# Antibody loops against a TNase-like domain

A leucine in a surface loop, close behind a pair of acidic residues, is the landmark of this site on a TNase-like domain-containing protein. Two helices and further loops carrying tyrosines lie nearby.

Target sequence: MYQYKAKLIKIVDGDTVDALIDCGFSTFKKERIRLYGINTPECRTRDKEEKKRGLAAKARLKELIKEGKNEFVVETTIDKKGKYGRLLGQLFRTEDSLQSYNDILVNEGHAKEYYGGKK

Starting antibody Fv: VH: EVQLQQSGAELVKPGASVKLSCKASGYTYDDLAFYWVKQRPGQGPEWIGEIDSENGNTKFNEKFKSKATLTVDKSSSTAYIQLSSLTSEDSAVYYCSSSFRRTLVSYKMLYWGQGTTLTVSS VL: DVVMTQTPKFLLVSAGDRVTITCKASQSIYMAAAWYQQKPGQSPKLLIYYASQRYTGVPDRFTGSGYGTDFTFTISAVQAEDLAVYFCQQDYTLPRTFGGGTKLEIK

Computed backbone of the complex, before any changes:
């Protein structure tokens, strides 16, 4: 498992961000990162209640990242991408953080634990 | 249910080193985080550090970074702490603790061993 | 390091009493507080995590609350078996730190 410094490009939804990753050796890579181990409600749905919760989760993730001045640490838990090139990772405020933004979203009720399988 | 069995009490002289063990059993997954905690009588516990059993990565309390070395033998599900240059200040009960590493929402120090008493005396 | 200032250090109460123990963190730890019970001669046992979540099998009389810097642990009706030392602990940031403990004795 590896940790990388990253800068936010955009919040895609409550469990997905685009970020510029500092890979070391003056190498920077733009990646779409899926927040490992959680699932948030959908932002693009006809269900108005689910959409409201999805937008709230998205807004909360934005707040958390903004508190870290749009910089964070990404820890990858799986060293492979899905067929759409997304990384799975945990987002931390700093390398000294023990609680990830993934954890905070679950603990605040914006997300549920999810490790694959049924949603 | 995860069970942690720690090695027996140790009586050692100042300046020596000691290696304490913590064996995990009673689970189906091999990926544990192991934590080490020092507790002297009448005092609150002190977190020494932790080690990831999958990749051997460690995190330390800076207070203990030069005192303690953490290792893990994944094949035997056993974590170790080596304490060096022992003084009377190192006399304490040493606990190992663990949690499953694969889950994102980790329970902090959830499973606990019975503790190992270390006495440093001349 | 985040300092967890735990009060009181000692409580002597009667069975059935309500007990309140507090911890103040030297900086915000959001909800990353846990509470442990350590009975005489035993290792610590997790009671409460994420400030207010009761671990499986922990009786309802044990509750926790708080966010940011101020955290409270409550035993609603103390029983004789609750004789122990109680510790708060933060695990928001390295190093993980504990409070000094509260020794609870029952008359």
């Amino acid at each position: 498992m590896y940790q990388y410094k990253a800068k936010l490009i955009k919040i895609v939804d409550g469990d997905t961000v685009d970020a510029l990753i500092d890979c070391g050796f003056s190498t920077f890579k733009k990646e779409r990162i899926r927040l490992y181990g959680i699932n948030t409600p959908e932002c693009r749905t006809r269900d108005k209640e689910e959409k409201k919760r999805g937008l709230a989760a998205k807004a909360r993730l934005k707040e958390l990242i903004k508190e870290g001045k749009n910089e964070f640490v990404v820890e990858t838990t799986i060293d492979k991408k899905g067929k759409y090139g997304r990384l799975l990772g945990q987002l931390f405020r700093t390398e000294d953080s023990l609680q990830s933004y993934n954890d905070i979203l679950v603990n605040e009720g914006h997300a549920k634990e999810y490790y694959g399988g049924k949603k | 249910e995860v069970q942690l069995q720690q090695s027996g009490a140790e009586l050692v002289k100042p300046g020596a080193s000691v290696k304490l063990s913590c064996k995990a059993s009673g689970y189906t997954y091999d990926d544990l985080a192991f934590y080490w905690v020092k507790q002297r009588p009448g005092q609150g516990p002190e977190w020494i550090g932790e080690i990831d059993s999958e990749n051997g990565n460690t995190k330390f309390n800076e207070k203990f970074k030069s005192k303690a070395t953490l290792t893990v033998d994944k094949s035997s599900s056993t974590a170790y702490i080596q304490l060096s240059s022992l003084t009377s200040e190192d006399s304490a009960v040493y606990y190992c603790s663990s949690s499953f590493r694969r889950t994102l929402v980790s329970y902090k120090m959830l499973y606990w061993g019975q503790g190992t008493t270390l006495t440093v005396s001349s | 390091d985040v300092v967890m200032t735990q009060t009181p250090k000692f409580l002597l109460v009667s069975a059935g009493d309500r007990v309140t123990i507090t911890c103040k963190a030297s900086q915000s730890i959001y909800m990353a507080a846990a509470w442990y019970q350590q009975k005489p001669g035993q290792s610590p046992k997790l009671l409460i995590y994420y400030a207010s979540q009761r671990y499986t099998g922990v009786p309802d009389r044990f509750t926790g609350s708080g966010y940011g810097t101020d955290f409270t642990f409550t035993i609603s009706a103390v029983q004789a078996e609750d004789l122990a030392v109680y510790f708060c602990q933060q695990d928001y940031t390295l190093p993980r730190t504990f409070g000094g403990g509260t020794k609870l004795e029952i008359k």

All structures were computed, and every verdict on binding is a prediction from the modeled interface rather than a measurement. H: and L: mark the antibody's heavy and light chains, each numbered sequentially, while target residues have no prefix.

At the start, CDR-L3 lay along the landmark loop, making backbone hydrogen bonds with Asp96 and Leu98. CDR-L1 and CDR-L2 met the helices at Glu67, Asn107 and Glu108, and CDR-H3 reached Gly37, Gln90 and Tyr115. Each trial was built on, and compared with, the best design so far.

## CDR-H3 and the target's tyrosines

Trial 1 put phenylalanine in place of H:Thr103, which was predicted to be beneficial. Threonine had only grazed Tyr115, whereas the new ring packed against it, probably because a broad aromatic side chain covers a tyrosine better than a short polar one. H:Arg102 also gained a backbone hydrogen bond to Tyr36, and L:Ala32 settled against Gln99. The mutation was carried forward.

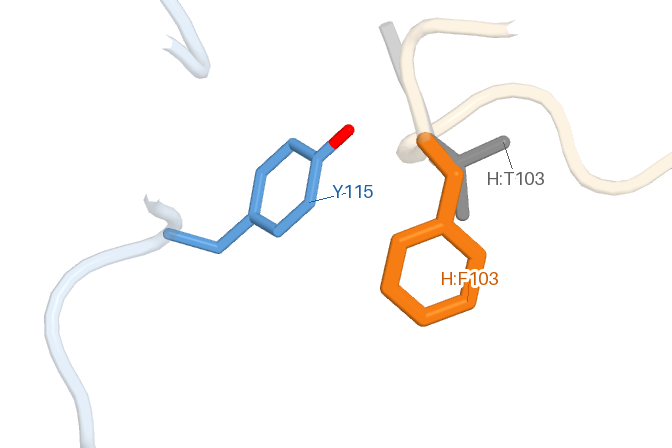
Phenylalanine (orange) in place of H:Thr103 (gray), with the target's Tyr115 (blue). In every panel, a dashed line is a polar contact in that particular model; the description keeps to bonds found in a majority of the models.

Glutamate in place of H:Arg102, in trial 2, was predicted to be neutral and was not kept. The bond to Tyr36 disappeared, as did H:Leu104's bond to Tyr115. H:Phe103 left Tyr115 for Tyr36 and Thr77 and made a backbone hydrogen bond to Gln90. The loop apparently had alternative arrangements of similar value.

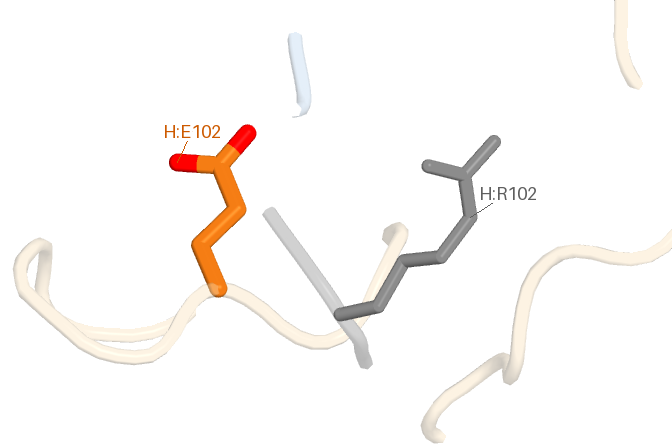
Glutamate in place of H:Arg102, with the old binder laid onto the new pose and no target residue close enough to draw.

In trial 3, lysine in place of H:Leu104 was likewise predicted to be neutral and was set aside. Leucine had packed on Tyr36, Gly37 and Gln90 and made a backbone hydrogen bond to Tyr115. Lysine merely brushed Glu113, and H:Arg102 lost its bond to Tyr36. The contacts do not explain why these losses cost so little.

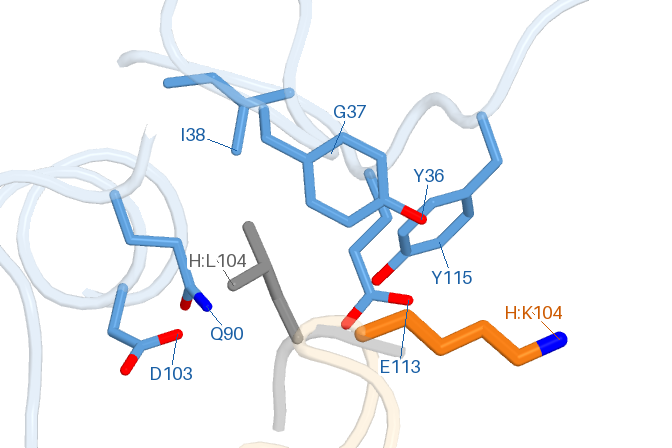
Lysine in place of H:Leu104, among target residues including Tyr36, Gly37, Gln90, Glu113 and Tyr115.

Trial 4 combined tyrosine in place of H:Arg102 with aspartate in place of H:Ser106, and the calculation disfavored it. Neither new residue held a steady contact, so both the Tyr36 bond and the serine's hydrogen bond to Asn107 were lost. A new negative charge may suit this acidic neighborhood poorly, although the pair did not isolate that effect.

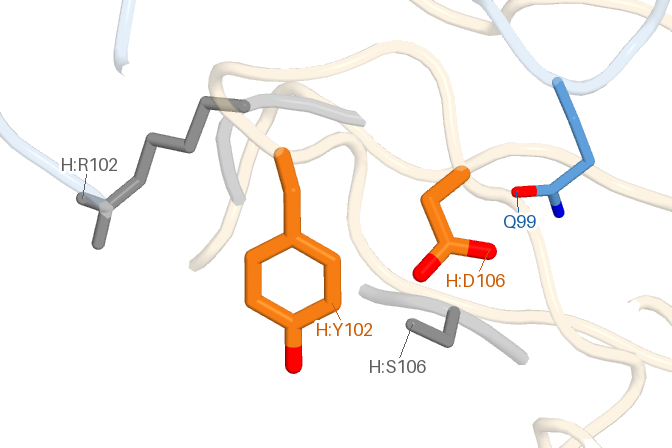
Tyrosine in place of H:Arg102 and aspartate in place of H:Ser106, with target Gln99 and the old binder laid onto the new pose.

## CDR-L3 at Leu98 and the heavy-chain loops

Leucines in place of H:Glu54 and L:Asp91, in trial 5, were predicted to be strongly deleterious. The complex could no longer be modeled with confidence. The glutamate, in CDR-H2, had made no steady contact, and the aspartate only skimmed Leu98 and Gln99. Lost contacts therefore explained little, and an effect on loop shape was one possibility.

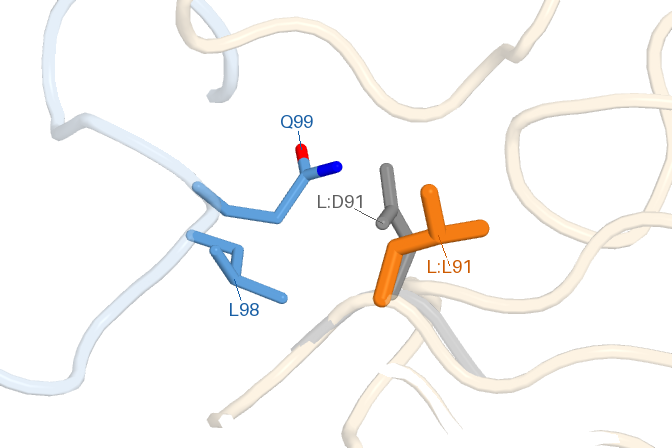
Leucine in place of L:Asp91 near target Leu98 and Gln99, with the variant laid onto the earlier pose.

With phenylalanine in place of H:Arg102 and valine in place of L:Tyr92, trial 6 was expected to be a much weaker binder. Phenylalanine kept the Tyr36 bond and packed on Tyr115, while valine preserved the backbone pairing with Leu98. However, H:Leu104 came away from Gln90 and L:Ala32 from Gln99. These modest changes did not fully account for so large a drop.

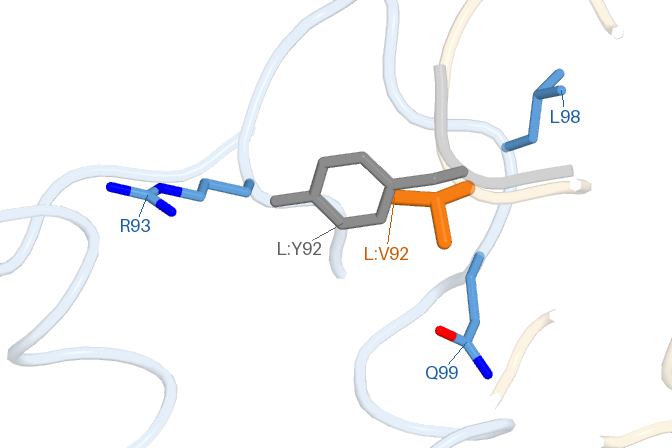
Valine in place of L:Tyr92, with target Arg93, Leu98 and Gln99.

The calculation disfavored trial 7, glycine in place of H:Arg101 with threonine in place of H:Ser106. The arginine had scarcely touched Met1, and glycine made no steady contact. Threonine lost serine's hydrogen bond to Asn107. H:Phe103 gained packing on Tyr36, but H:Arg102 lost its bond there and H:Leu104 left Gly37 and Gln90. Either glycine's flexibility or threonine's extra methyl group could have unsettled the loop.

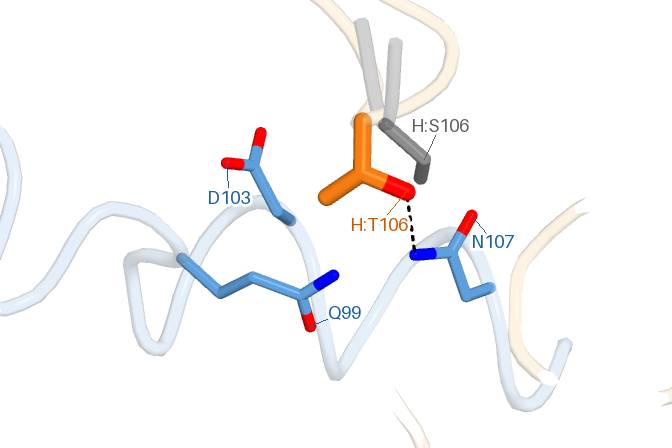
Threonine in place of H:Ser106, with target Gln99, Asp103 and Asn107.

## The helices and the base of the loops

Asparagine in place of H:Leu104 and valine in place of L:Tyr30 made trial 8, which was predicted to be deleterious. Asparagine made only glancing contacts, and H:Arg102's Tyr36 bond went too. Valine, shorter than tyrosine and lacking its hydroxyl, lost the hydrogen bond to Arg93. Since H:Leu104 had tolerated lysine, the CDR-L1 mutation was a plausible but unproven cause.

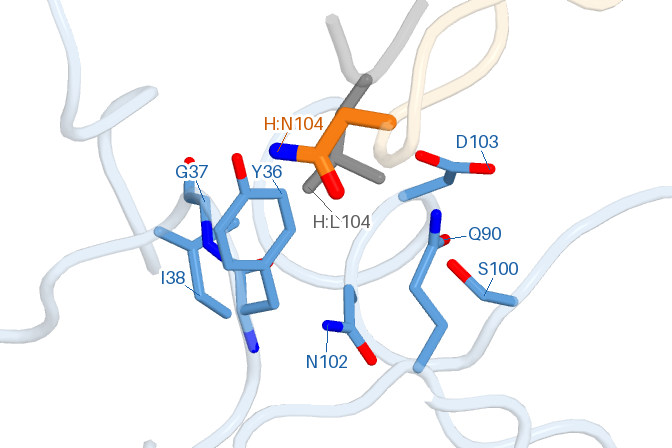
Asparagine in place of H:Leu104, among target residues including Tyr36, Ile38, Gln90 and Asp103.

Trial 9, lysine in place of H:Arg101, was predicted to be neutral and was not adopted. The swap preserved the positive charge and the faint contact with Met1. H:Arg102's bond to Tyr36 again vanished without evident cost, suggesting that it contributed little.

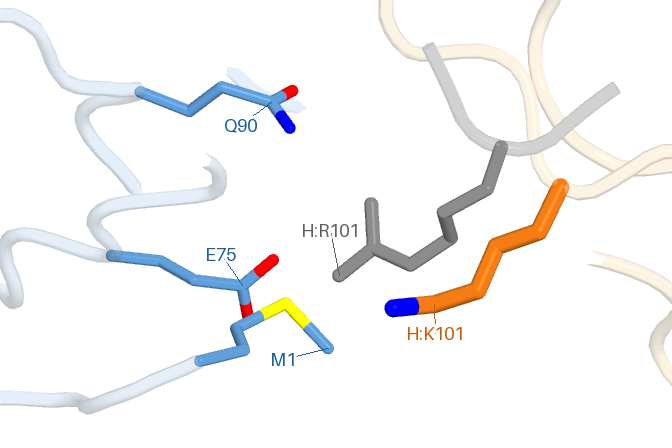
Lysine in place of H:Arg101, with target Met1, Glu75 and Gln90.

Trial 10 paired lysine in place of H:Arg101 with asparagine in place of L:Asp91, and was expected to be a weaker binder. Lysine drifted from Met1, while asparagine skimmed Leu98 and Gln99 as before. H:Leu104 and L:Tyr50 even gained contacts with Asp103. Because the lysine alone had been neutral, the loss pointed to L:Asp91, whose carboxylate may help organize the antibody's own loops.

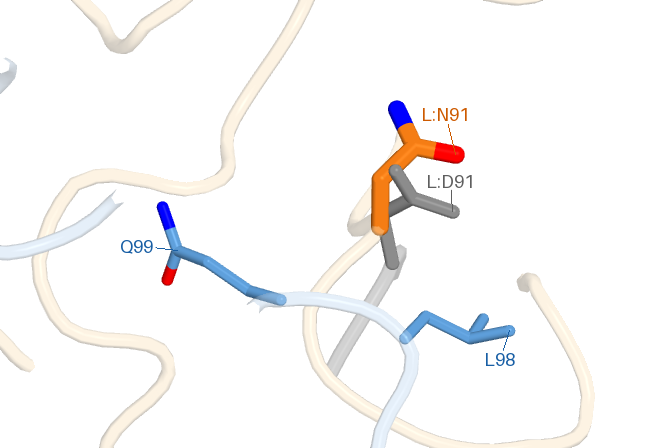
Asparagine in place of L:Asp91, with target Leu98 and Gln99.

Leucine in place of L:Arg96, in trial 11, was strongly disfavored by the calculation. Arginine had packed against Leu98, and without it no reliable binding pose emerged. Although leucine might seem a natural partner for another leucine, arginine's reach or its polar interactions within the antibody were probably needed.

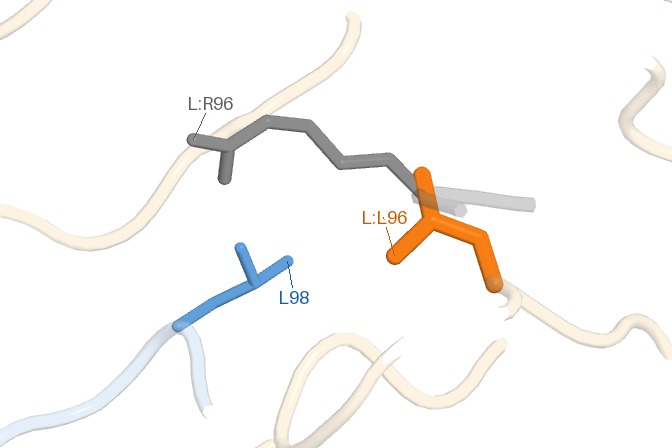
Leucine in place of L:Arg96, with target Leu98.

## CDR-H3 near Glu113

Trial 12 placed tyrosine at H:Glu54 and histidine at H:Val105, a pair predicted to be neutral and not retained. Tyrosine, like the glutamate, had no steady target contact. Valine had grazed Asp103, whereas histidine hydrogen-bonded to Glu113. An exposed hydrogen bond may gain little over the bonds to water that it replaces.

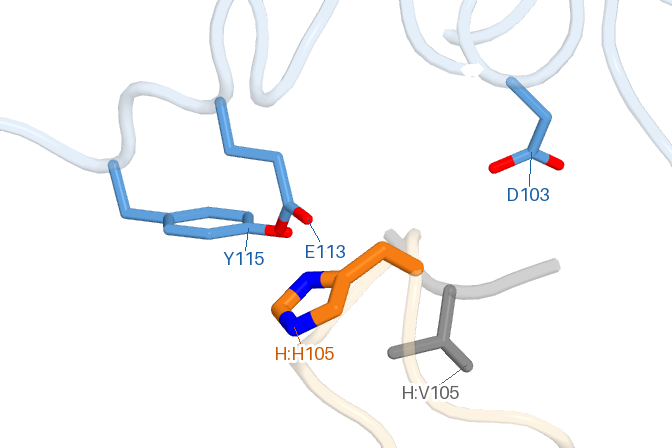
Histidine in place of H:Val105, with target Asp103, Glu113 and Tyr115.

A much weaker binder was expected from trial 13, with lysine in place of H:Leu104 and threonine in place of L:Asp91. The model could not place the antibody confidently, leaving no dependable new contacts to compare. The lysine alone had been neutral, so suspicion again fell on losing the aspartate.

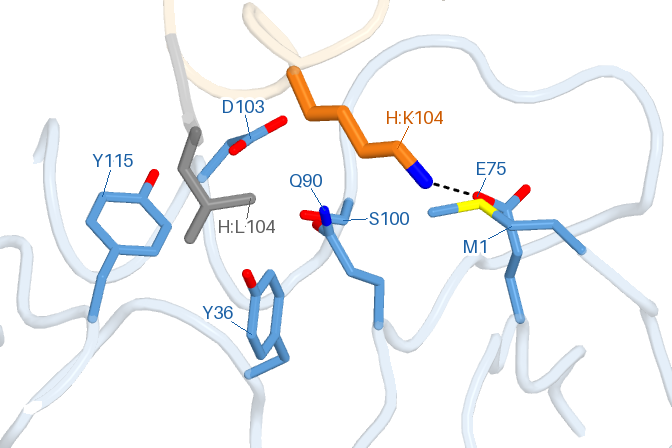
Lysine in place of H:Leu104, with target residues including Tyr36, Gln90, Asp103 and Tyr115.

## The light chain from Asp96 to Asn107

Glutamate in place of H:Arg102 and lysine in place of L:Leu94, in trial 14, were favored by the calculation, and both were carried forward. Glutamate gave up the Tyr36 bond, and H:Leu104 shifted from Gly37 to Asp103. Lysine kept leucine's backbone pairing with Asp96 and its packing on Asp96 and Leu98. With the glutamate neutral alone, lysine was the likelier source of the gain: its hydrocarbon stem could still pack while its charge complemented the acidic loop.

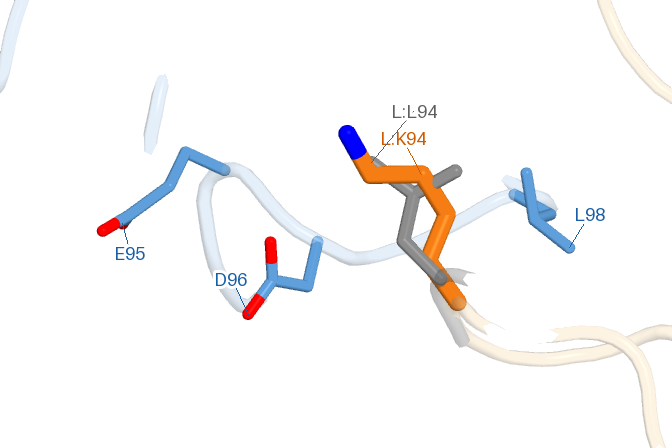
Lysine in place of L:Leu94, with target Glu95, Asp96 and Leu98.

Trial 15 put lysine in place of L:Tyr92 and was predicted to be strongly deleterious. Tyrosine had packed on Gln99 while its backbone paired with Leu98 and Gln99. With lysine, no trustworthy pose remained. Taken with the valine in trial 6, this suggested that the ring mattered as well as the backbone.

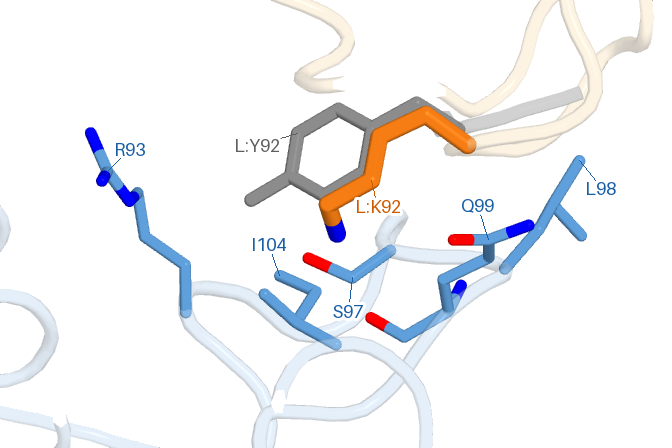
Lysine in place of L:Tyr92 near target Arg93, Leu98, Gln99 and Ile104, with the variant laid onto the earlier pose.

Proline in place of H:Val105 and asparagine in place of L:Asp91 were disfavored by the calculation in trial 16. Proline lost valine's slight contact with Asp103, asparagine still skimmed Leu98 and Gln99, and H:Leu104 gained packing on Glu113. The result fitted the other L:Asp91 mutations, although proline's rigid backbone could also have contributed.

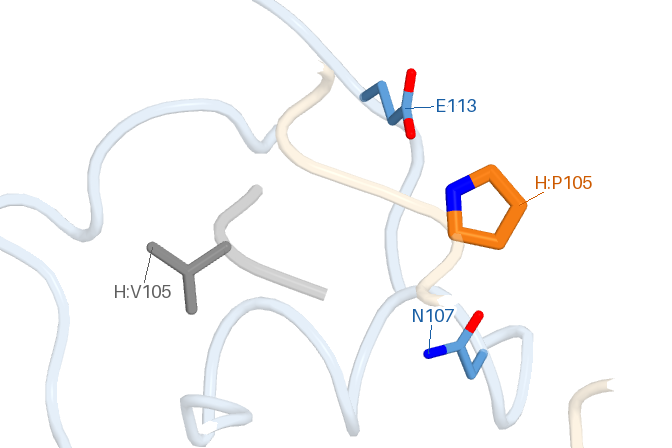
Proline in place of H:Val105 near target Asn107 and Glu113, with the old binder laid onto the new pose.

In trial 17, lysine in place of H:Phe100 and threonine in place of L:Tyr50 were predicted to be beneficial, and both were kept. Neither residue at H:100 made steady contact, and threonine packed on Asn107 as tyrosine had. H:Phe103 gained packing on Gln90. Removing bulky rings may have let CDR-H3 settle differently, but neither mutation could be credited separately.

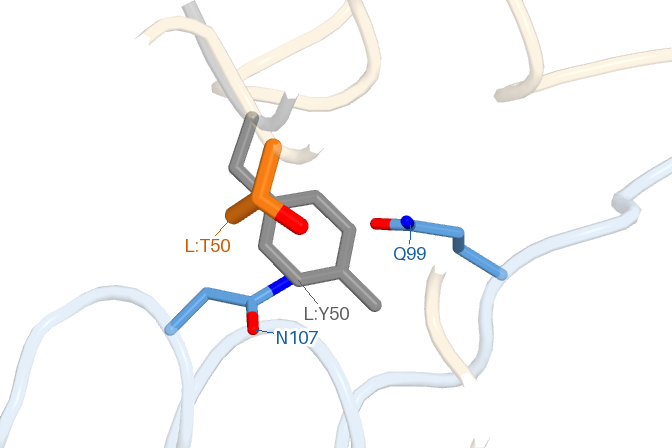
Threonine in place of L:Tyr50, with target Gln99 and Asn107.

## The resulting interface

Trial 17 gave the best design overall, expected to be a much stronger binder than the start. It carried H:Lys100, H:Glu102, H:Phe103, L:Thr50 and L:Lys94.

Final sequence: VH: EVQLQQSGAELVKPGASVKLSCKASGYTYDDLAFYWVKQRPGQGPEWIGEIDSENGNTKFNEKFKSKATLTVDKSSSTAYIQLSSLTSEDSAVYYCSSSKREFLVSYKMLYWGQGTTLTVSS VL: DVVMTQTPKFLLVSAGDRVTITCKASQSIYMAAAWYQQKPGQSPKLLIYTASQRYTGVPDRFTGSGYGTDFTFTISAVQAEDLAVYFCQQDYTKPRTFGGGTKLEIK

Its interface was modeled with confidence. H:Phe103 packed on Tyr36, Gly37, Gln90 and Tyr115, and L:Lys94 formed a salt bridge with Asp96. On the helices, L:Tyr30 packed on Leu64 and Ile104 and hydrogen-bonded to Glu67, while the framework residue L:Tyr67 bonded to Arg60 and Glu108.

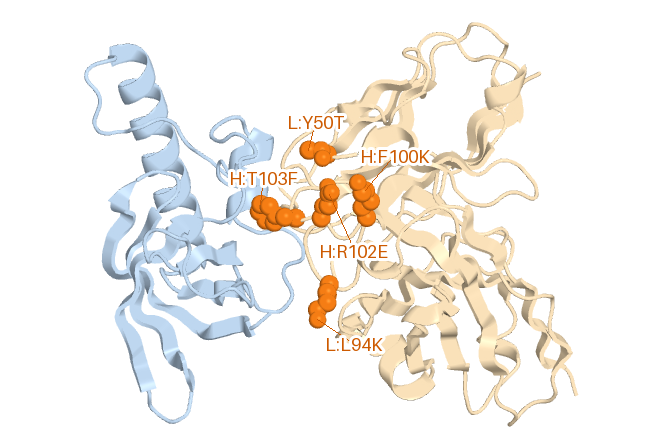
The final complex, with the target pale blue, the binder pale orange and the mutated side chains as orange spheres.

## What the target wants

The predictions favored a CDR-L3 backbone paired with the loop from Asp96 to Gln99, supported by tyrosine at L:92, arginine at L:96 and, probably, a long positive side chain at L:94. They also favored an aromatic ring at H:103 for the patch around Tyr36 and Tyr115. A small residue at L:50 sufficed against Asn107, and H:101, H:102 and H:104 each tolerated at least one substitution.

The clearest changes to avoid were lysine at L:92, leucine at L:96 and replacement of L:Asp91. Every variant lacking that aspartate was disfavored, although it hardly touched the target and was never mutated alone. On weaker evidence from paired mutations, the predictions also favored keeping the hydroxyl-bearing L:Tyr30 and H:Ser106.